Side-chain replacements in a minibinder against an AhpD family alkylhydroperoxidase

The target is an AhpD family alkylhydroperoxidase from Novispirillum itersonii.

Target sequence: MTALTTRFDIRATNPVLATTLYSVTLMLDKTRFGKRLKHLMDLKISHLNGCLFCIEKHSGEGTEDGIPAETLTLMAGDDWQASPLLTDAEKEAIGWADGLTRGMDEAETDTRLARLRLHYPEQDIGTLIMITAMMNAWNRVGRAGYSHAQPDHSAA

Starting binder sequence: SAKKKVLERAANAAVKVLKKAPKDEKNEDVLDRALKAVKKVVDKADEVSDKDKKTILGVLNSALKPLIAMRYDDVDFDDFMKKIVDFQ

Here is the predicted structure of the unmutated complex.
């Protein structure tokens, strides 16, 4: 575990706004996705956005909720797409999170939404959109709030 | 810290209101009663500044709105509020 230097702590400067954002996260954790799929989506998005604090935090939470390490590790790369460790429904949700995070054109967005509808009712799709949006927001907060600069090892 | 201890006491007062609220009560009425309970704790807390009192009131107002909206979904009020207090 690499200790990250705090750059800017919005909990200290804007506690009400930060709490409002965190309250939405707690509501998403309460959904039927909170014990597994949300952890996987959060990890995938955090890897895509390079938020080291978020990766460590969500890896720990996924482990705590019983997700095997090999399944969590899949979120770091592209091998998840073919893995038998994920269901087809989970792959569509993770692919949705990946696509929304990277950016999709209109045709791809329509195609992915149609595939989500094969697995999820409309309210669940709304939840998956919100999970993606919220983790992207926390990744920006985490990247702004923690320095990712490598320690200077030169003792000269 | 005194601020975090007052926040926790006020949060616990609000949770007691939520646990007793009838299921068919309007959300805005439950919120109003929970915030009055919070205000009673905060107003008596001489160990914190007026700025900290406003922050505690604002933080709990922000947390209580979604919590009250979810109260039919088998939400653990104590756990939710503990996470809010710990987040601060």

All structures and binding effects described here are computed predictions, not measurements.

The first variant, V75P, replaces a binder loop valine that has no steady contact with the target. Should the binder carry V75P, its affinity is predicted to hold steady relative to the parent, meaning the best design so far. Pro75 also makes no lasting contact, and binder Val59 loses its packing against target Val16 at no evident cost. The starting design remains the parent.

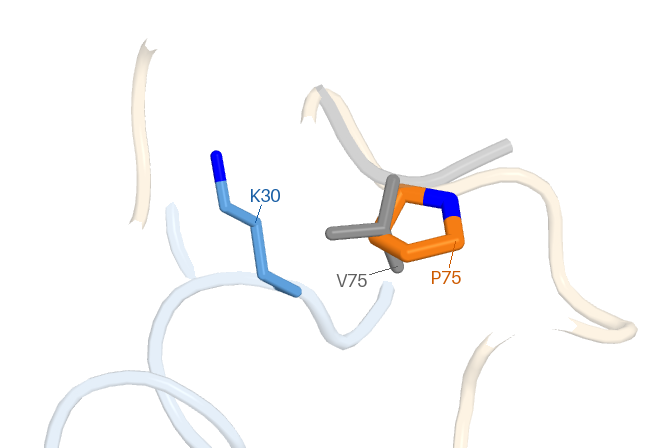
V75P is shown with target Lys30, with the old side chain in gray, the new one in orange and the target in blue. In every panel, a dashed line is a polar contact in that particular model; the description keeps to bonds found in a majority of the models.

A63V/Q88N changes binder Ala63, which grazes target Ser23 from helix 3, and the terminal Gln88, which hydrogen-bonds to target Thr19. The pair is predicted to leave the binder about as potent as the parent and is not kept. Val63 packs against Ser23, and Asn88 preserves the hydrogen bond. Either both changes matter little here or their effects offset each other.

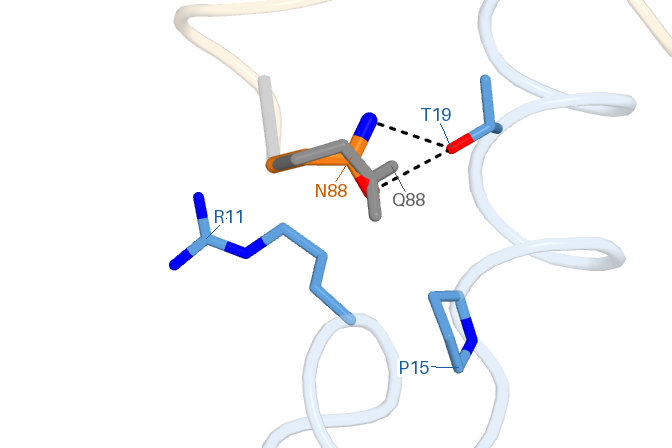
Q88N is shown with target Arg11, Pro15 and Thr19.

A63L/F87L puts a larger side chain beside target Ser23 and replaces binder Phe87, which packs from helix 4 against target Arg11, Ala18, Tyr22 and Trp138. This variant is predicted to be strongly affinity-lowering and is discarded. No reliable bound arrangement emerges. Crowding by Leu63 and loss of the aromatic ring are both plausible causes.

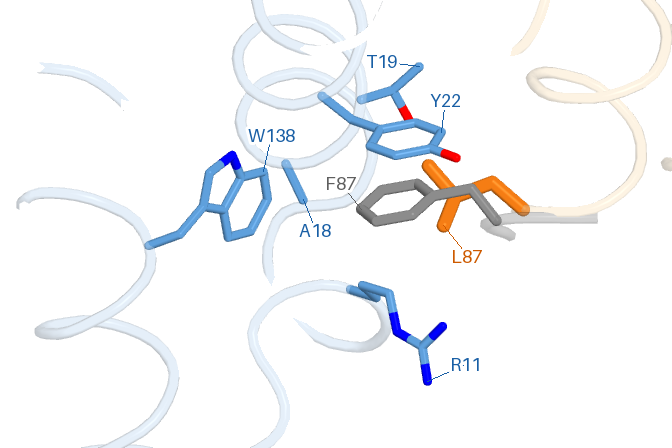
F87L is shown with target Arg11, Ala18, Thr19, Tyr22 and Trp138.

P66A/M70I alters Pro66 and Met70 in binder helix 3, both of which rest against target Met27. The variant's modelled grip on the target is tighter than before, and it becomes the parent. Both new residues still meet Met27, and Ile70 also reaches target Lys30. Alanine restores the backbone amide hydrogen that proline lacks and may steady the helix, while isoleucine may fit well against the nonpolar stem of the lysine. Neither replacement can be credited alone.

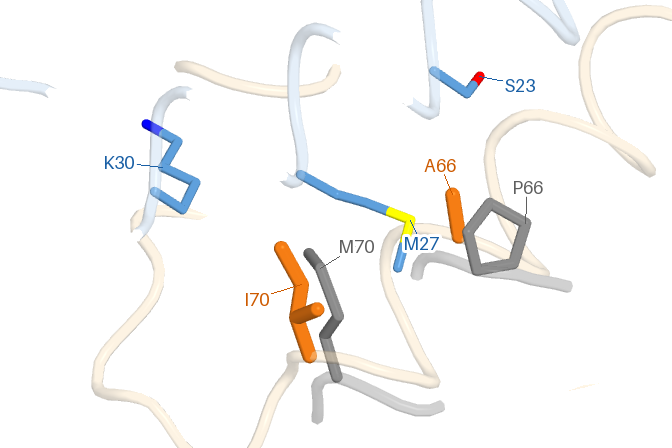
P66A/M70I is shown with target Ser23, Met27 and Lys30.

T55I replaces binder Thr55, which lies against target Pro15 from helix 3. The predicted outcome for engagement of the target is essentially no change, so threonine stays. Ile55 packs against the same proline and finds no new partner, suggesting that extra hydrophobic surface offers little here.

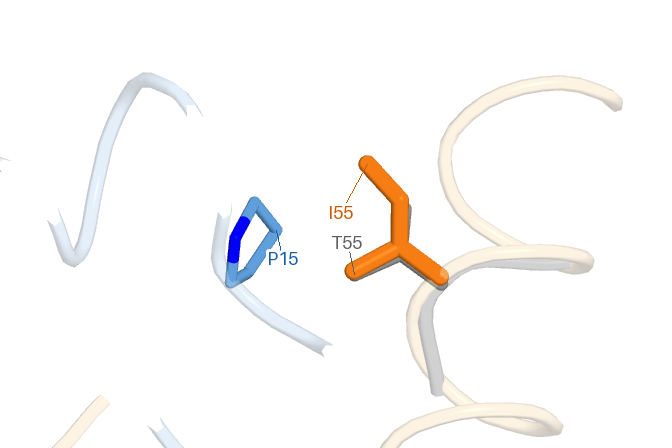
T55I is shown with target Pro15.

F87L next appears as a single replacement. In this parent, binder Phe87 packs against target Arg11, Ala18, Tyr22 and Trp138, and its backbone hydrogen-bonds to Arg11. Taken on its own, F87L appears to disfavor binding in the prediction and is not kept. Leu87 still meets Arg11 and Tyr22 but loses Ala18, Trp138 and the hydrogen bond. Hydrophobicity alone seems insufficient, probably because leucine cannot span the surface that the flat ring covers.

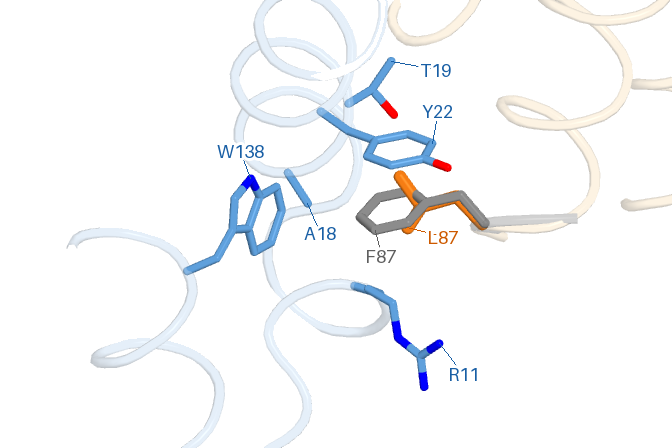
F87L is shown among target Arg11, Ala18, Thr19, Tyr22 and Trp138.

A66P/F87L combines the same replacement of the ring with a return to proline at binder position 66, where alanine touches target Met27. Should the binder carry both, its affinity is expected to fall, so the parent stands. Pro66 keeps the Met27 contact, Leu87 again holds only target Arg11 and Tyr22, and binder Ile70 loses target Lys30. F87L could account for the decline by itself, which leaves the cost of proline unclear.

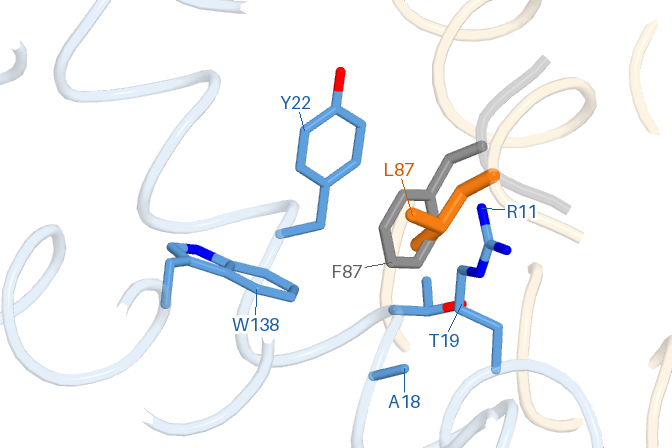
The F87L part of A66P/F87L is shown with target Arg11, Ala18, Thr19, Tyr22 and Trp138.

V59Y/I70M changes binder helix 3 at Val59, which packs against target Pro15, Val16 and Thr19, and at Ile70, which meets target Met27 and Lys30. By prediction, the pair may render the binder far less potent than the parent, and it is dropped. The binder cannot be placed on the target with confidence. Because the starting design accommodates Met70, the bulky tyrosine is the likelier cause, although it is not tested alone.

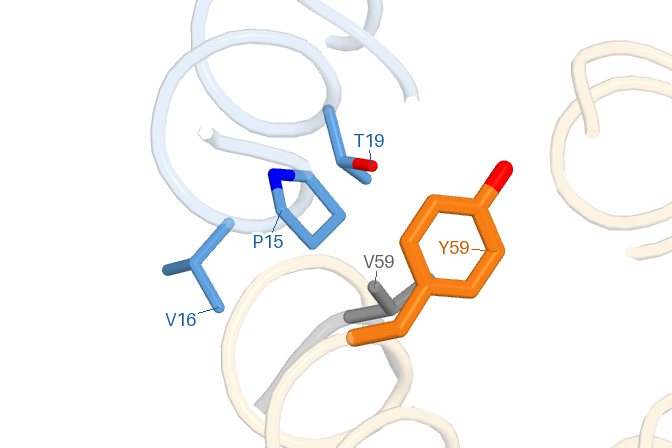
V59Y is shown with target Pro15, Val16 and Thr19.

F80E/I84T alters binder helix 4, where Phe80 and Ile84 both lie against target Leu26 and Ile84 also touches target Thr19. The computation marks this variant as strongly affinity-lowering, and it is set aside. It yields no dependable complex from which to read contacts. A carboxylate and a small polar side chain would probably cover the nonpolar leucine poorly.

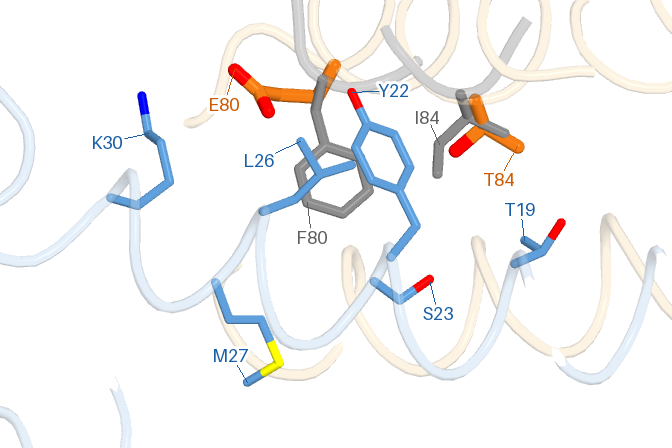
F80E/I84T is shown with target Thr19, Tyr22, Ser23, Leu26, Met27 and Lys30.

F80V/F87W shrinks the binder residue against target Leu26 and enlarges the ring that sits against target Arg11, Ala18, Tyr22 and Trp138. The predicted grip is far looser than before, and the parent is retained. No trustworthy binding mode is found. Both new side chains are hydrophobic, so shape is the likely issue: valine may leave a gap, tryptophan may be too large, or both.

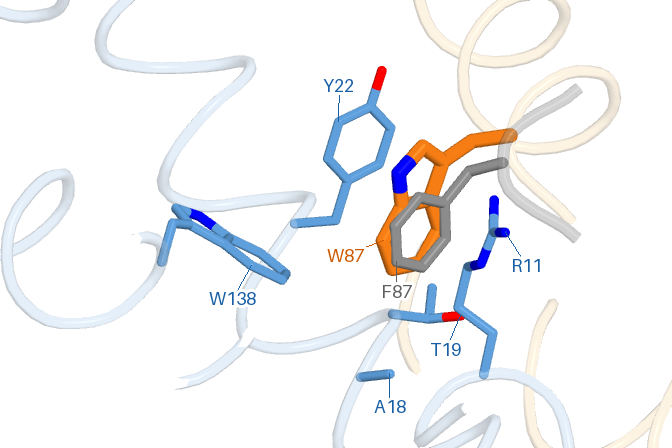
F87W is shown with target Arg11, Ala18, Thr19, Tyr22 and Trp138.

V59T/A66Y replaces binder Val59, against target Pro15, Val16 and Thr19, and binder Ala66, against target Met27. The computed outcome for engagement is a large loss, and neither replacement is kept. Tyr66 spreads over target Thr20, Ser23, Val24 and Met27, whereas Thr59 retains only Thr19. The threonine hydroxyl may suit the nonpolar Pro15 and Val16 poorly, or the tyrosine may prop the helix away from them. Added contacts at one position evidently do not ensure a better interface.

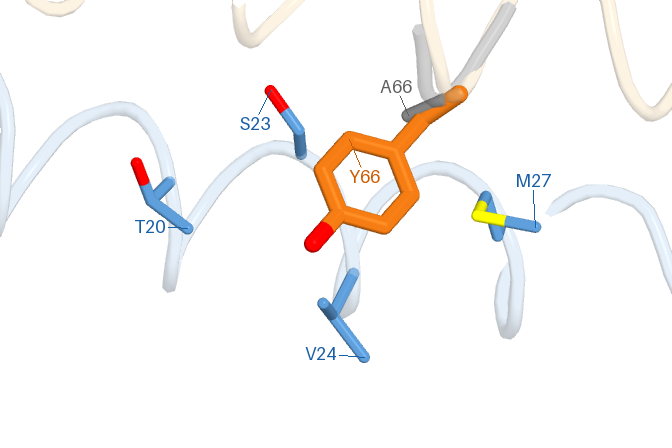
A66Y is shown with target Thr20, Ser23, Val24 and Met27.

D79E/F87A lengthens binder Asp79, which forms a salt bridge from helix 4 to target Lys30, and removes the Phe87 ring from its site on target Arg11, Ala18, Tyr22 and Trp138. Taken together, these replacements are predicted to disfavor binding and are not adopted. Glu79 makes no steady contact, and Ala87 touches only Tyr22. Binder Lys83 no longer sits near the like-charged Lys30, but any relief seems too small to repay the lost packing and polar bonds.

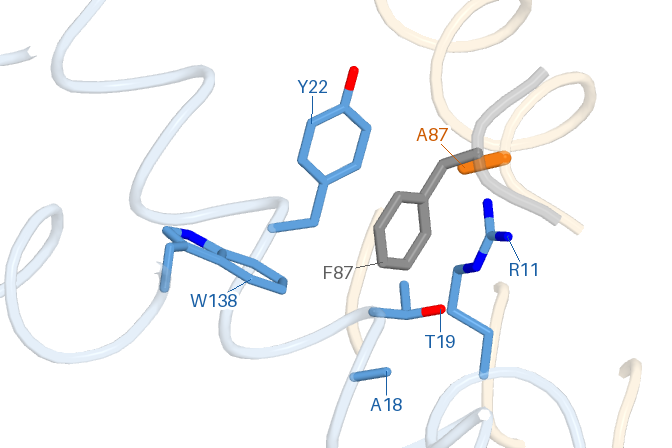
F87A is shown with target Arg11, Ala18, Thr19, Tyr22 and Trp138.

Q88N, now alone, shortens the binder's terminal side chain, which hydrogen-bonds to target Thr19. Should the binder carry Q88N, its affinity is predicted to rise, and this variant becomes the parent. Asn88 bonds to the same threonine, so its contacts do not explain the gain, though a shorter amide may lose less freedom on binding. The neutral result of A63V/Q88N could reflect either Val63 or the different parent.

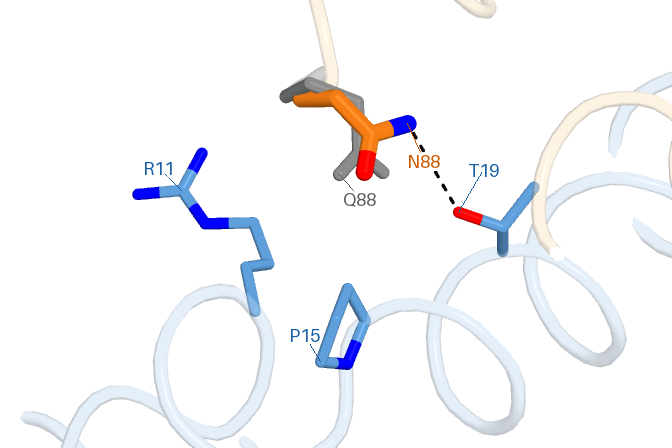
Q88N is shown beside target Arg11, Pro15 and Thr19.

D79E/K83Y changes the binder's salt-bridge partner for target Lys30 together with binder Lys83, which packs against target Leu26 and holds its positive charge close to Lys30. The modelling indicates that the pair may render the binder far less potent, and it is rejected. Here Glu79 keeps the salt bridge, Tyr83 keeps the Leu26 packing, and the like-charge pairing disappears. The contacts therefore do not account for the loss.

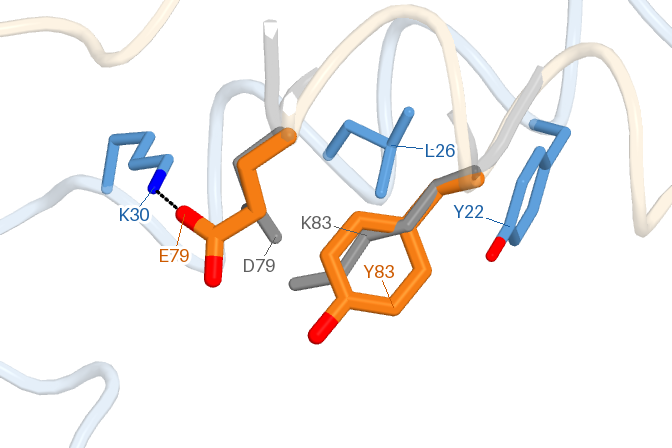
D79E/K83Y is shown with target Tyr22, Leu26 and Lys30.

A63H/F87T replaces binder Ala63, in light contact with target Ser23, and binder Phe87, which in this parent meets target Arg11, Ala18, Thr19, Tyr22 and Trp138. The variant is predicted to be strongly affinity-lowering and is not carried forward. Its position on the target is uncertain. Threonine is unlikely to substitute for the ring, and histidine may crowd Ser23, as leucine may in A63L/F87L.

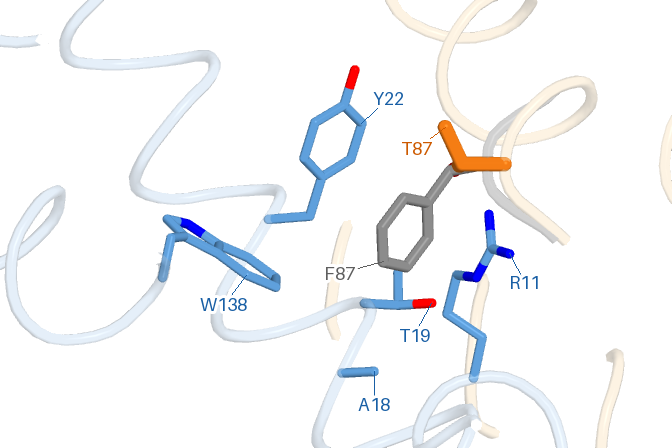
F87T is shown with target Arg11, Ala18, Thr19, Tyr22 and Trp138, with the variant superimposed on the parent's pose.

V59M/D74G changes binder Val59, against target Pro15, Val16 and Thr19, and binder Asp74, a loop residue with no persistent target contact. The modelled grip is tighter than before, and the variant becomes the parent. Met59 keeps the same partners, and Gly74 has no steady contact either. Elsewhere, binder Ala66 gains target Ser23 and binder Phe87 loses Thr19. Flexible methionine may mold itself to this patch better than valine, while glycine may relax the loop, but their contributions are not separated.

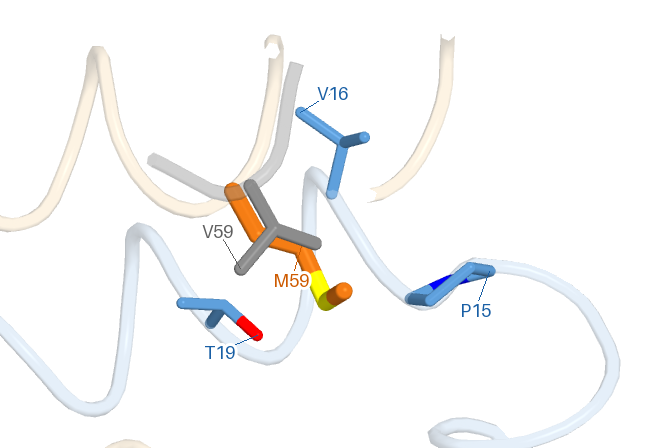
V59M is shown with target Pro15, Val16 and Thr19.

M59V/A66P restores the starting residues in place of binder Met59, against target Pro15, Val16 and Thr19, and binder Ala66, against target Ser23 and Met27. The predicted outcome for engagement is a large loss, so the parent stands. Val59 misses Val16, Pro66 misses Ser23, and binder Ser62 stops packing against target Thr20. Losses spread along helix 3 suggest that the helix as a whole seats less closely, through either replacement or both.

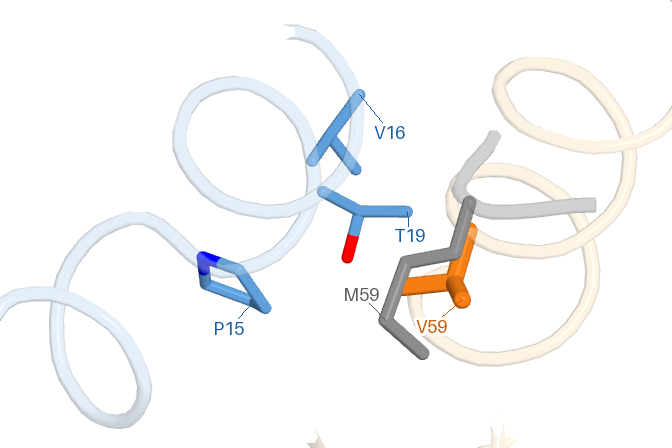
M59V is shown with target Pro15, Val16 and Thr19.

The best design overall carries V59M/P66A/M70I/D74G/Q88N. It is predicted to bind far better than the starting design, and its interface is modelled with confidence.

Final binder sequence: SAKKKVLERAANAAVKVLKKAPKDEKNEDVLDRALKAVKKVVDKADEVSDKDKKTILGMLNSALKALIAIRYDGVDFDDFMKKIVDFN

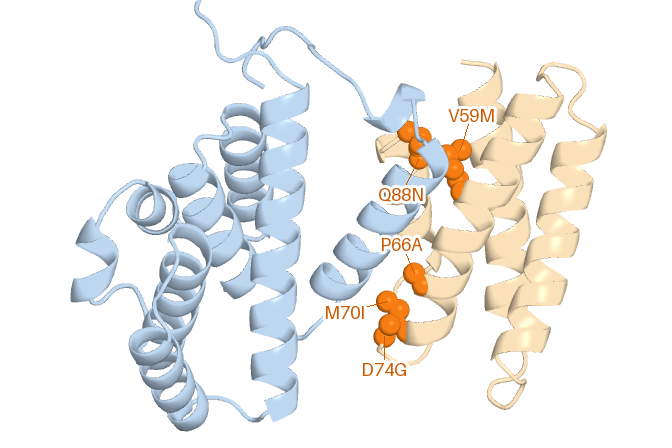
The final complex is shown with the target in pale blue, the binder in pale orange and the side chains that differ from the start as orange spheres.

The predictions favor a binder that lays helices 3 and 4 against this target with closely fitted, mostly nonpolar side chains. On helix 3, they favor methionine at position 59 against target Pro15, Val16 and Thr19, alanine at 66 against target Ser23 and Met27, and isoleucine at 70 against target Met27 and Lys30, although each is supported only by paired replacements. On helix 4, they favor phenylalanine at 87 against target Arg11, Ala18, Tyr22 and Trp138, with binder Phe80, Lys83 and Ile84 covering target Leu26. Polar links join binder Ser62 to target Thr20, binder Asp79 to target Lys30 and binder Asn88 to target Thr19, with asparagine preferred over glutamine. Binder position 55 accepts threonine or isoleucine.

The predictions argue most directly against replacing binder Phe87. With less certainty about individual causes, they also disfavor tyrosine or threonine at binder position 59, large side chains at 63, proline or tyrosine at 66, smaller or polar residues at 80 and 84, and the combination D79E/K83Y.